The starting design was a nanobody that sat against ribosomal protein S8 from Chloropicon, touching it with all three CDR loops and part of its framework. All structures and outcomes here are model predictions, and experiments might show otherwise.

Target sequence: MNTFSNFYSRVQNAQRLGDPLVSMPWTHKTWRLAIALKRLKYIEDFEISSKSEKSKGNFKKDFPKILLHLIPGGFSYLKQVSKPSRRVYRKAKDIKIHERPYGSFIVSTNLGLLSCQEAKTMNLGGEVLCEVY

Starting binder: EVQLVESGGGLVQPGGSLTLSCAASGFSLRGYDIAWYRQAPGKKRELVAGIHYLGDTFYMDSVKGRFTISRDNAKNSVYLQMNSLRAEDTAVYYCATDPDGNIYDFDDDNILWGQGTLVTVSS

Backbone model:
Amino acid sequence: MNTFSNFYSRVQNAQRLGDPLVSMPWTHKTWRLAIALKRLKYIEDFEISSKSEKSKGNFKKDFPKILLHLIPGGFSYLKQVSKPSRRVYRKAKDIKIHERPYGSFIVSTNLGLLSCQEAKTMNLGGEVLCEVY
Amino acid sequence: EVQLVESGGGLVQPGGSLTLSCAASGFSLRGYDIAWYRQAPGKKRELVAGIHYLGDTFYMDSVKGRFTISRDNAKNSVYLQMNSLRAEDTAVYYCATDPDGNIYDFDDDNILWGQGTLVTVSS
Repeated sequence: MNTFSNFYSRVQNAQRLGDPLVSMPWTHKTWRLAIALKRLKYIEDFEISSKSEKSKGNFKKDFPKILLHLIPGGFSYLKQVSKPSRRVYRKAKDIKIHERPYGSFIVSTNLGLLSCQEAKTMNLGGEVLCEVY
Repeated sequence: EVQLVESGGGLVQPGGSLTLSCAASGFSLRGYDIAWYRQAPGKKRELVAGIHYLGDTFYMDSVKGRFTISRDNAKNSVYLQMNSLRAEDTAVYYCATDPDGNIYDFDDDNILWGQGTLVTVSS
């Protein structure tokens, strides 16, 4: 059984169902995205734990977990853009401001994960990871 | 060419202190998160603490209140201040980062690891 799942699918499903919390394995990637989503105010907060108290009954796989605290209505859409089968890069000049006032694309730059608005302002291009609104 | 190099490990008495350094070369840490891990003899490698590229930190419960992580982007380095050391803190300590930044899968297959520095806490 796969104990890991797609970050975007798990978070969007939890938000769509109105769940206030979503848990997944801690990795450098889930951590980077959680921080970006919190900084951009799409989620309330996150916590990192060395043990899963909610997975009582199977203690063989005691991996670090990340728990996201979702905001009701904080976003309605979160979807992967760049995929292994089709990577999406944009130069700074080609980055466009998102159509929706509170929407963004999250761009991976050499200064970290930035909103498309931030990346354009800083004249930085990069890989377009996901869309959130 | 890109690498992380840990230093500052050694032998220390219980209750003592050490500062570990993690220096990056071949790339700038400015846009990268750094996490510290440790591996005690006969045990799996475990997460200890991390620092975000914007400066936010987290600590696992076993070290919270005793360890402090910090970064100095001008020196391209991250530091782990370890206070009130205990015998159970004895381990090889590693710093690590994900240099790719891609989020295609959520496994940490592409992690850049340092060589490790040994910390021994013994009376």

Numbering runs sequentially along each chain, not by an antibody scheme. In CDR1, Asp33 formed a salt bridge with target Arg32. In CDR2, His52 lay against target Ile35, Tyr53 hydrogen-bonded to the backbone of target Leu113, and Phe58 covered target Trp26, Trp31 and Ile48. Framework Tyr37 hydrogen-bonded to target His28, while CDR3 stretched from the target's Lys29 to its Ser82 and Arg87.

The first design changed Ile51 to Val and Tyr104 to Ser, and was predicted to perform better than the start. Binder position 51, in CDR2, only grazed target Trp31 with either side chain. In CDR3, the tyrosine had rested on target Ser82 and Arg87, whereas the small serine hydrogen-bonded to target Gln80 and the backbone of Ser82. Both changes were carried into the running best.

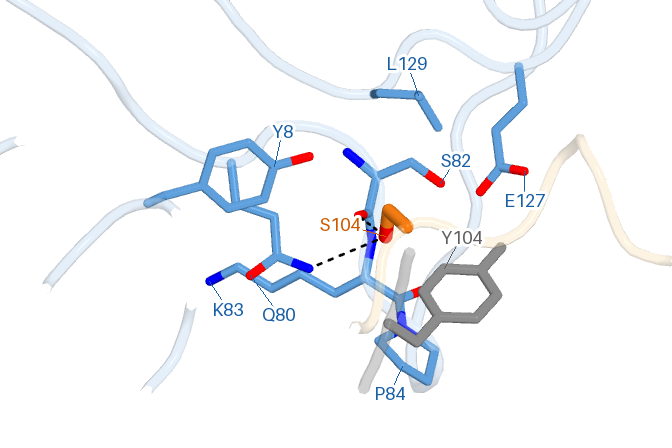
Tyr104 to Ser, with the old side chain in gray, the new in orange, and target residues including Gln80 and Ser82 in blue. Dashes in these pictures mark polar contacts in a single prediction; the text goes by what most predictions agree on, which may be fewer bonds.

Returning Val51 to Ile gave a variant that, modelled with the target, seemed no different as a binder. Either residue made only marginal contact with target Trp31. This design isolated Ser104 and pointed to it as the source of the earlier gain. The running best kept Val51.

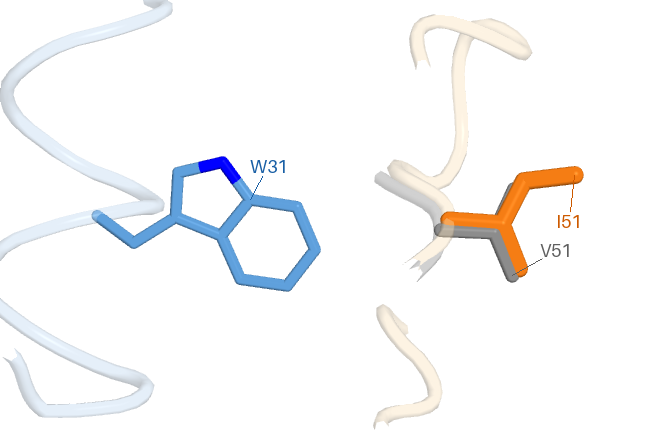
Val51 to Ile, beside target Trp31.

When Asn102 was changed to Ser, predicted affinity held steady. The CDR3 asparagine had leaned on target Glu127, and serine hydrogen-bonded to both that residue and target Arg87. New hydrogen bonds replace ones made to water, which may explain why they brought no net benefit. Asn102 stayed.

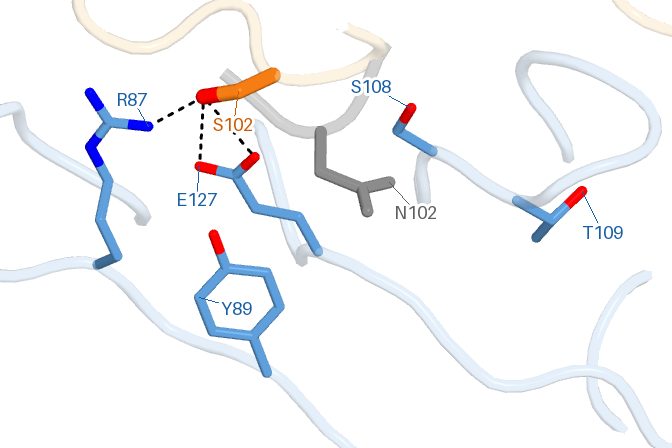
Asn102 to Ser, among target residues including Arg87 and Glu127.

The Ile103 to Leu design was computed to perform on par with the running best. Isoleucine in CDR3 had pressed against target Lys29, while leucine brushed it along with target Phe4, Arg87, Glu127 and Leu129. The site apparently accepted either shape of aliphatic side chain, and the change was not kept.

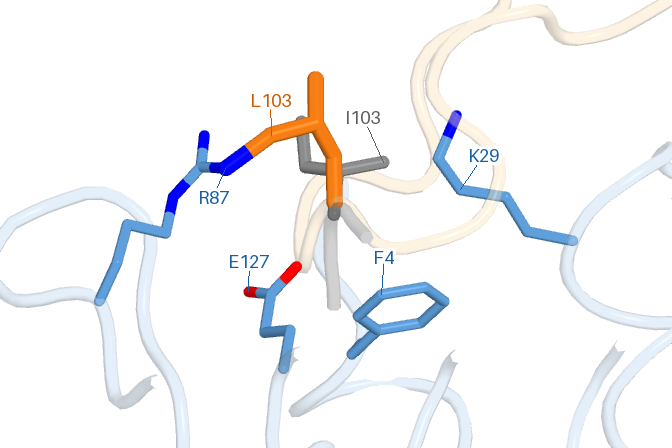
Ile103 to Leu, with target Phe4, Lys29, Arg87 and Glu127.

Changing Tyr53 to Ser produced what seemed, in the model, a far weaker binder. The CDR2 tyrosine had lain against target Arg32 and Gly112 and hydrogen-bonded to the backbone of target Leu113. Serine only skimmed target Leu111 and Gly112, and was probably too short to supply either the packing or the bond.

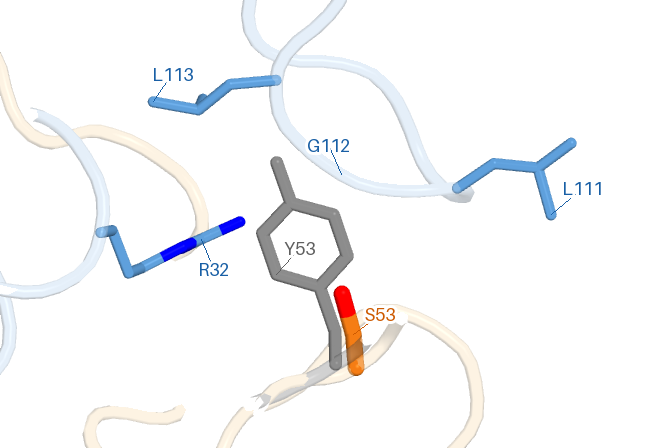
Tyr53 to Ser, near target Arg32, Leu111, Gly112 and Leu113.

With Ala35 changed to Leu, expected affinity fell steeply. The alanine had scarcely reached target Trp26 and His28. Leucine made fuller contact with target Trp26 and Trp31, but target His28 lost its hydrogen bond to binder Tyr37 and its packing with binder Asp98. The added bulk seems to have disturbed a close fit worth more than the new hydrophobic contact.

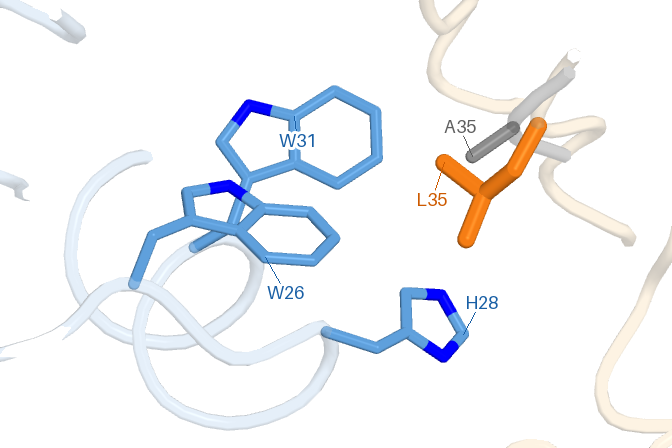
Ala35 to Leu, facing target Trp26, His28 and Trp31.

The His52 to Asp design performed far worse than the running best in the predictions. The CDR2 histidine had been seated on target Trp31 and Ile35. The variant could not be placed reliably on the target, so its contacts were unknown, though a small, strongly hydrated carboxylate would plausibly suit that nonpolar patch less well than a ring.

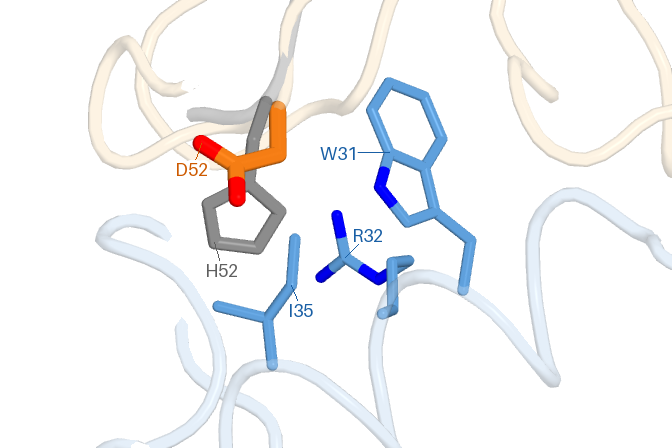
His52 to Asp, with the variant laid onto the earlier design's pose beside target Trp31, Arg32 and Ile35.

The Ala96 to Val variant, modelled in the complex, appeared to be a much weaker binder. Both residues, at the base of CDR3, touched target His28 only lightly, yet the hydrogen bond from binder Tyr37 to that histidine disappeared, as did the packing of binder Asp98 on target Lys29. As at binder position 35, a small side chain probably left its neighbours room to settle.

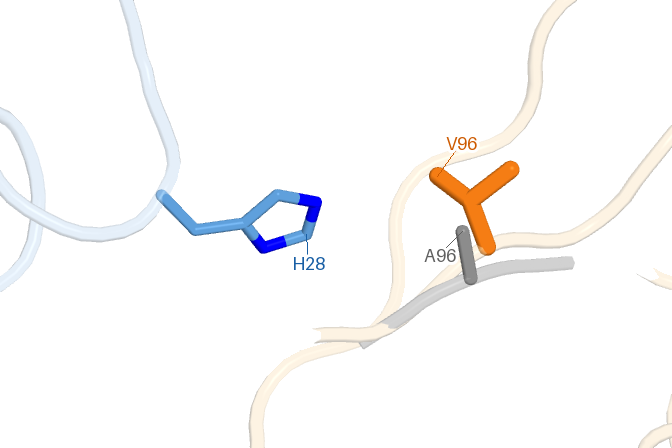
Ala96 to Val, next to target His28.

When the binder carried Tyr53 to Phe, its predicted affinity dropped sharply. The ring still met the target, at Leu111 and Gly112, but no longer rested on target Arg32 or bonded to the backbone of target Leu113. Serine had offered a hydroxyl without the ring, and phenylalanine a ring without the hydroxyl. Together they suggested that the site needed both, with the ring holding the hydroxyl within reach of the backbone.

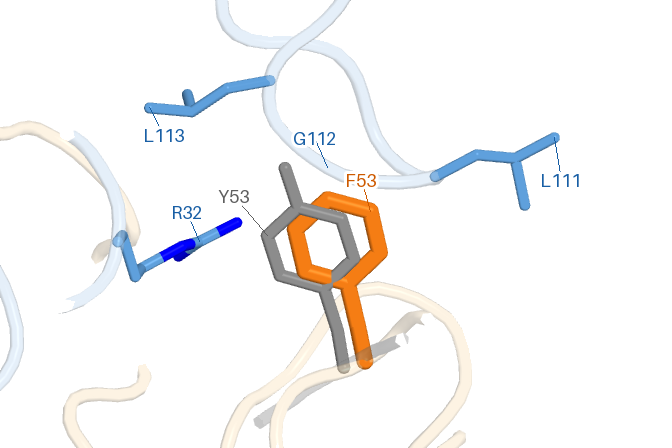
Tyr53 to Phe, near target Arg32, Leu111, Gly112 and Leu113.

A design combining His52 to Ile with Thr97 to Asn was predicted to perform worse than the running best. The binder took a different pose, in which position 52 left target Trp31 and Ile35 for target Arg86. In CDR3, Thr97 had just reached target His28, and asparagine found no consistent partner. Neither change could be blamed alone, and neither was kept.

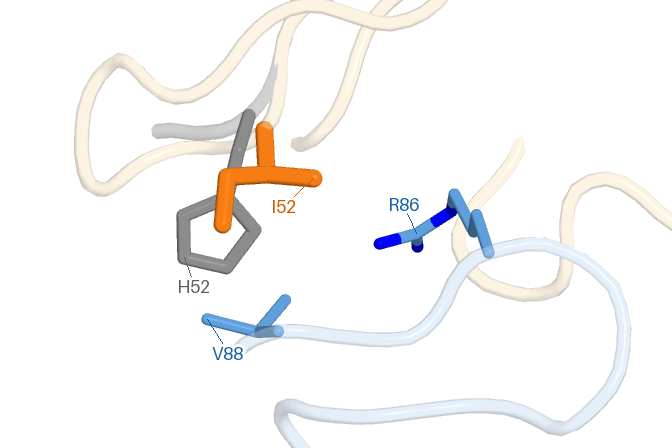
His52 to Ile, with the old binder laid onto the new pose near target Arg86 and Val88.

Changing Asp100 to Asn left the modelled binder seemingly as strong as before. The CDR3 aspartate had formed a salt bridge with target Arg87 while lying close to the like charge of target Glu127. Asparagine made no lasting contact, so the lost attraction and the relieved repulsion may have cancelled. Asp100 was retained.

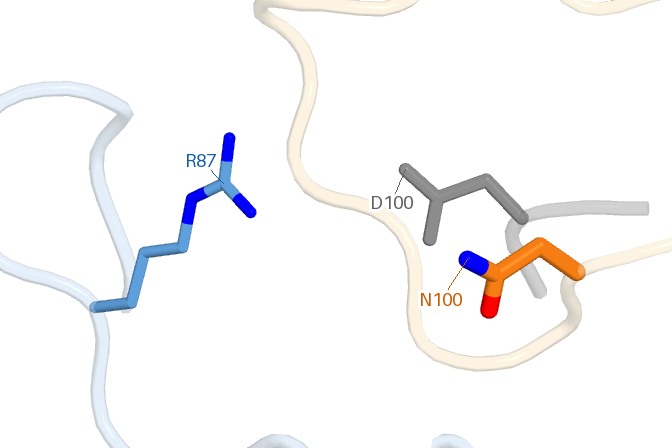
Asp100 to Asn, beside target Arg87.

With Asp33 changed to Phe, computed affinity fell a long way. In the running best, this CDR1 aspartate was tucked against target Trp31 and Arg32. No dependable pose emerged for the variant, so contacts could not explain the loss. A large ring may have lacked room there, and it also removed a negative charge beside the arginine.

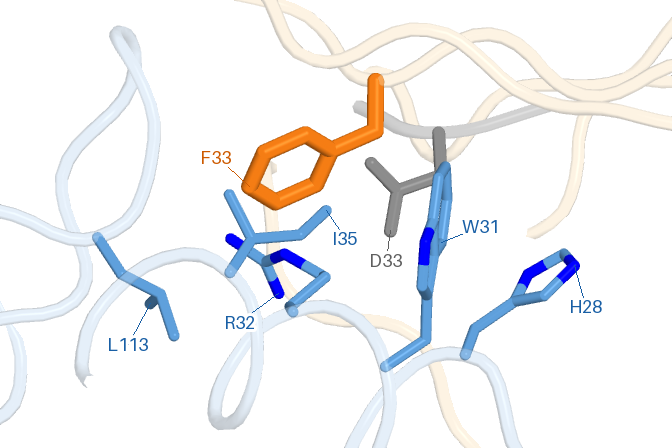
Asp33 to Phe, with target residues including His28, Trp31 and Arg32.

Against the target, the Ser104 to Asp design was predicted to fare worse than the running best. Serine's hydrogen bonds to target Gln80 and the Ser82 backbone gave way to a glancing contact with target Pro84, and binder Phe106 moved from target Lys29 to target Asn6 and Met24. Since tyrosine had also done less well here, the position seemed to favor a small, neutral, polar residue.

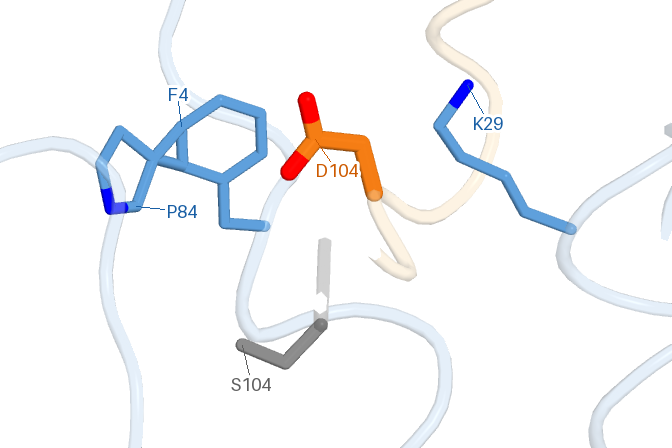
Ser104 to Asp, with the old binder laid onto the new pose near target Phe4, Lys29 and Pro84.

The Gly31 to Arg variant, as modelled, appeared to be a far stronger binder. The CDR1 glycine had offered only a backbone hydrogen bond to target Arg32. Arginine hydrogen-bonded to target Ser108 and the backbone of Thr109 and lay along target Asn110, while binder Asp100 gained a salt bridge with target Lys29. A long side chain rich in hydrogen-bond donors probably suited this polar stretch. The design became the running best.

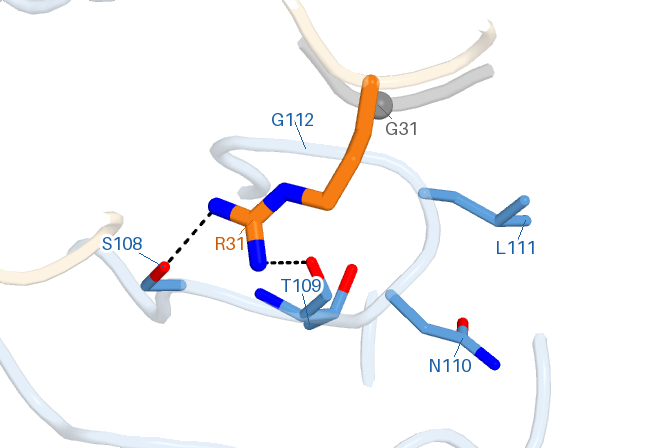
Gly31 to Arg, along the target segment from Ser108 to Gly112.

When Gly101 was changed to Asp, predicted affinity rose. The CDR3 glycine had bonded to target Ser108 through its backbone. Aspartate also hydrogen-bonded to that serine, formed a salt bridge with target Arg32, and fitted against target Leu113 and Leu129. Next to it, binder Asp100 switched its salt bridge from target Lys29 to Arg87. Pairing with the positive charge of Arg32 was a likely source of the gain, and the change was carried forward.

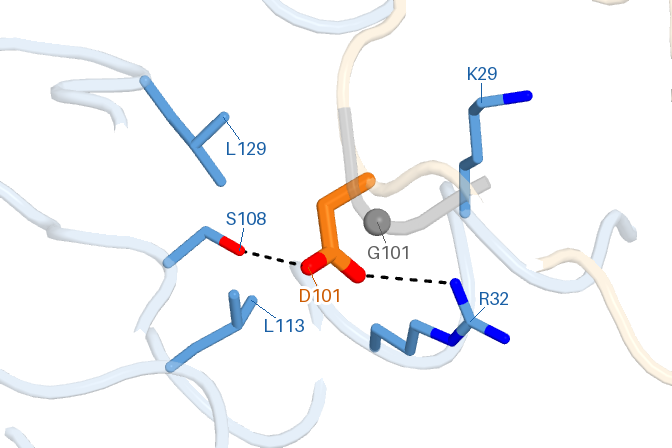
Gly101 to Asp, among target Lys29, Arg32, Ser108, Leu113 and Leu129.

The Asp101 to Leu design was computed to perform far worse than the running best. Leucine kept only a backbone hydrogen bond to target Ser108, and did not pack against the nearby target leucines. Target Arg32 lost both this salt bridge and its hydrogen bond to binder Thr97. As the two side chains are similar in shape, charge and polarity seemed to matter more than filling the space.

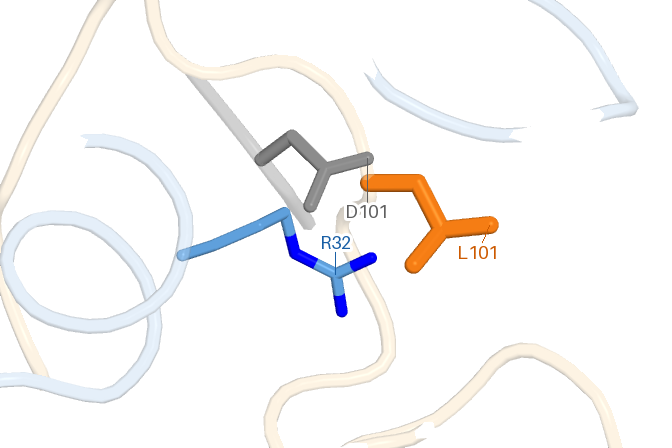
Asp101 to Leu, with the old binder laid onto the new pose beside target Arg32.

The best design overall carried Gly31 to Arg, Ile51 to Val, Gly101 to Asp and Tyr104 to Ser. It was predicted to bind far better than the start, and its interface was modelled with confidence.

Final binder: EVQLVESGGGLVQPGGSLTLSCAASGFSLRRYDIAWYRQAPGKKRELVAGVHYLGDTFYMDSVKGRFTISRDNAKNSVYLQMNSLRAEDTAVYYCATDPDDNISDFDDDNILWGQGTLVTVSS

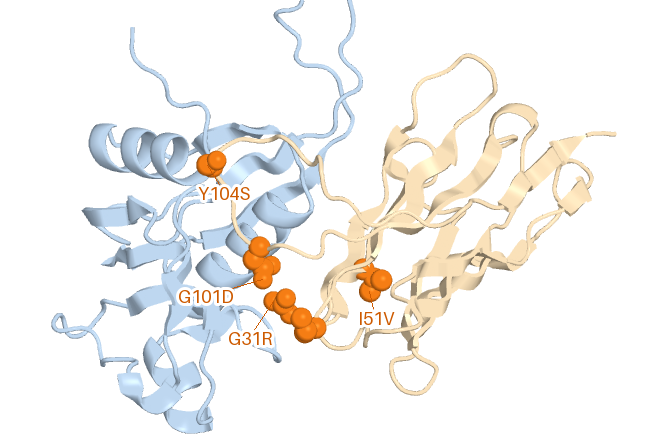
The whole final complex, with the target in pale blue, the binder in pale orange, and side chains that differ from the start as orange spheres.

The predictions favored a binder that surrounded the target helix bearing His28, Lys29, Trp31 and Arg32 and also held the segment from Ser108 to Leu113. Acidic side chains met the helix's positive charges, with binder Asp33 and Asp101 on target Arg32 and binder Asp98 on target Lys29. The binder's His52 and Phe58 rings covered the nonpolar surface around target Trp31, although Phe58 was never varied. The second segment called for tyrosine at binder position 53, hydroxyl included, and arginine at 31, which finally lay along target Asn110, Leu111 and Gly112. Small, neutral serine was preferred at binder position 104, though it ended up resting on target Pro84 without its earlier hydrogen bonds.

Binder positions 51, 100, 102 and 103 tolerated the conservative changes tried. The predictions disfavored extra bulk at binder Ala35 and Ala96, where it accompanied loss of the bond between Tyr37 and target His28. They also disfavored a large ring at binder position 33, aspartate at 52 or 104, serine or phenylalanine at 53, and a hydrophobic replacement for the carboxylate at 101.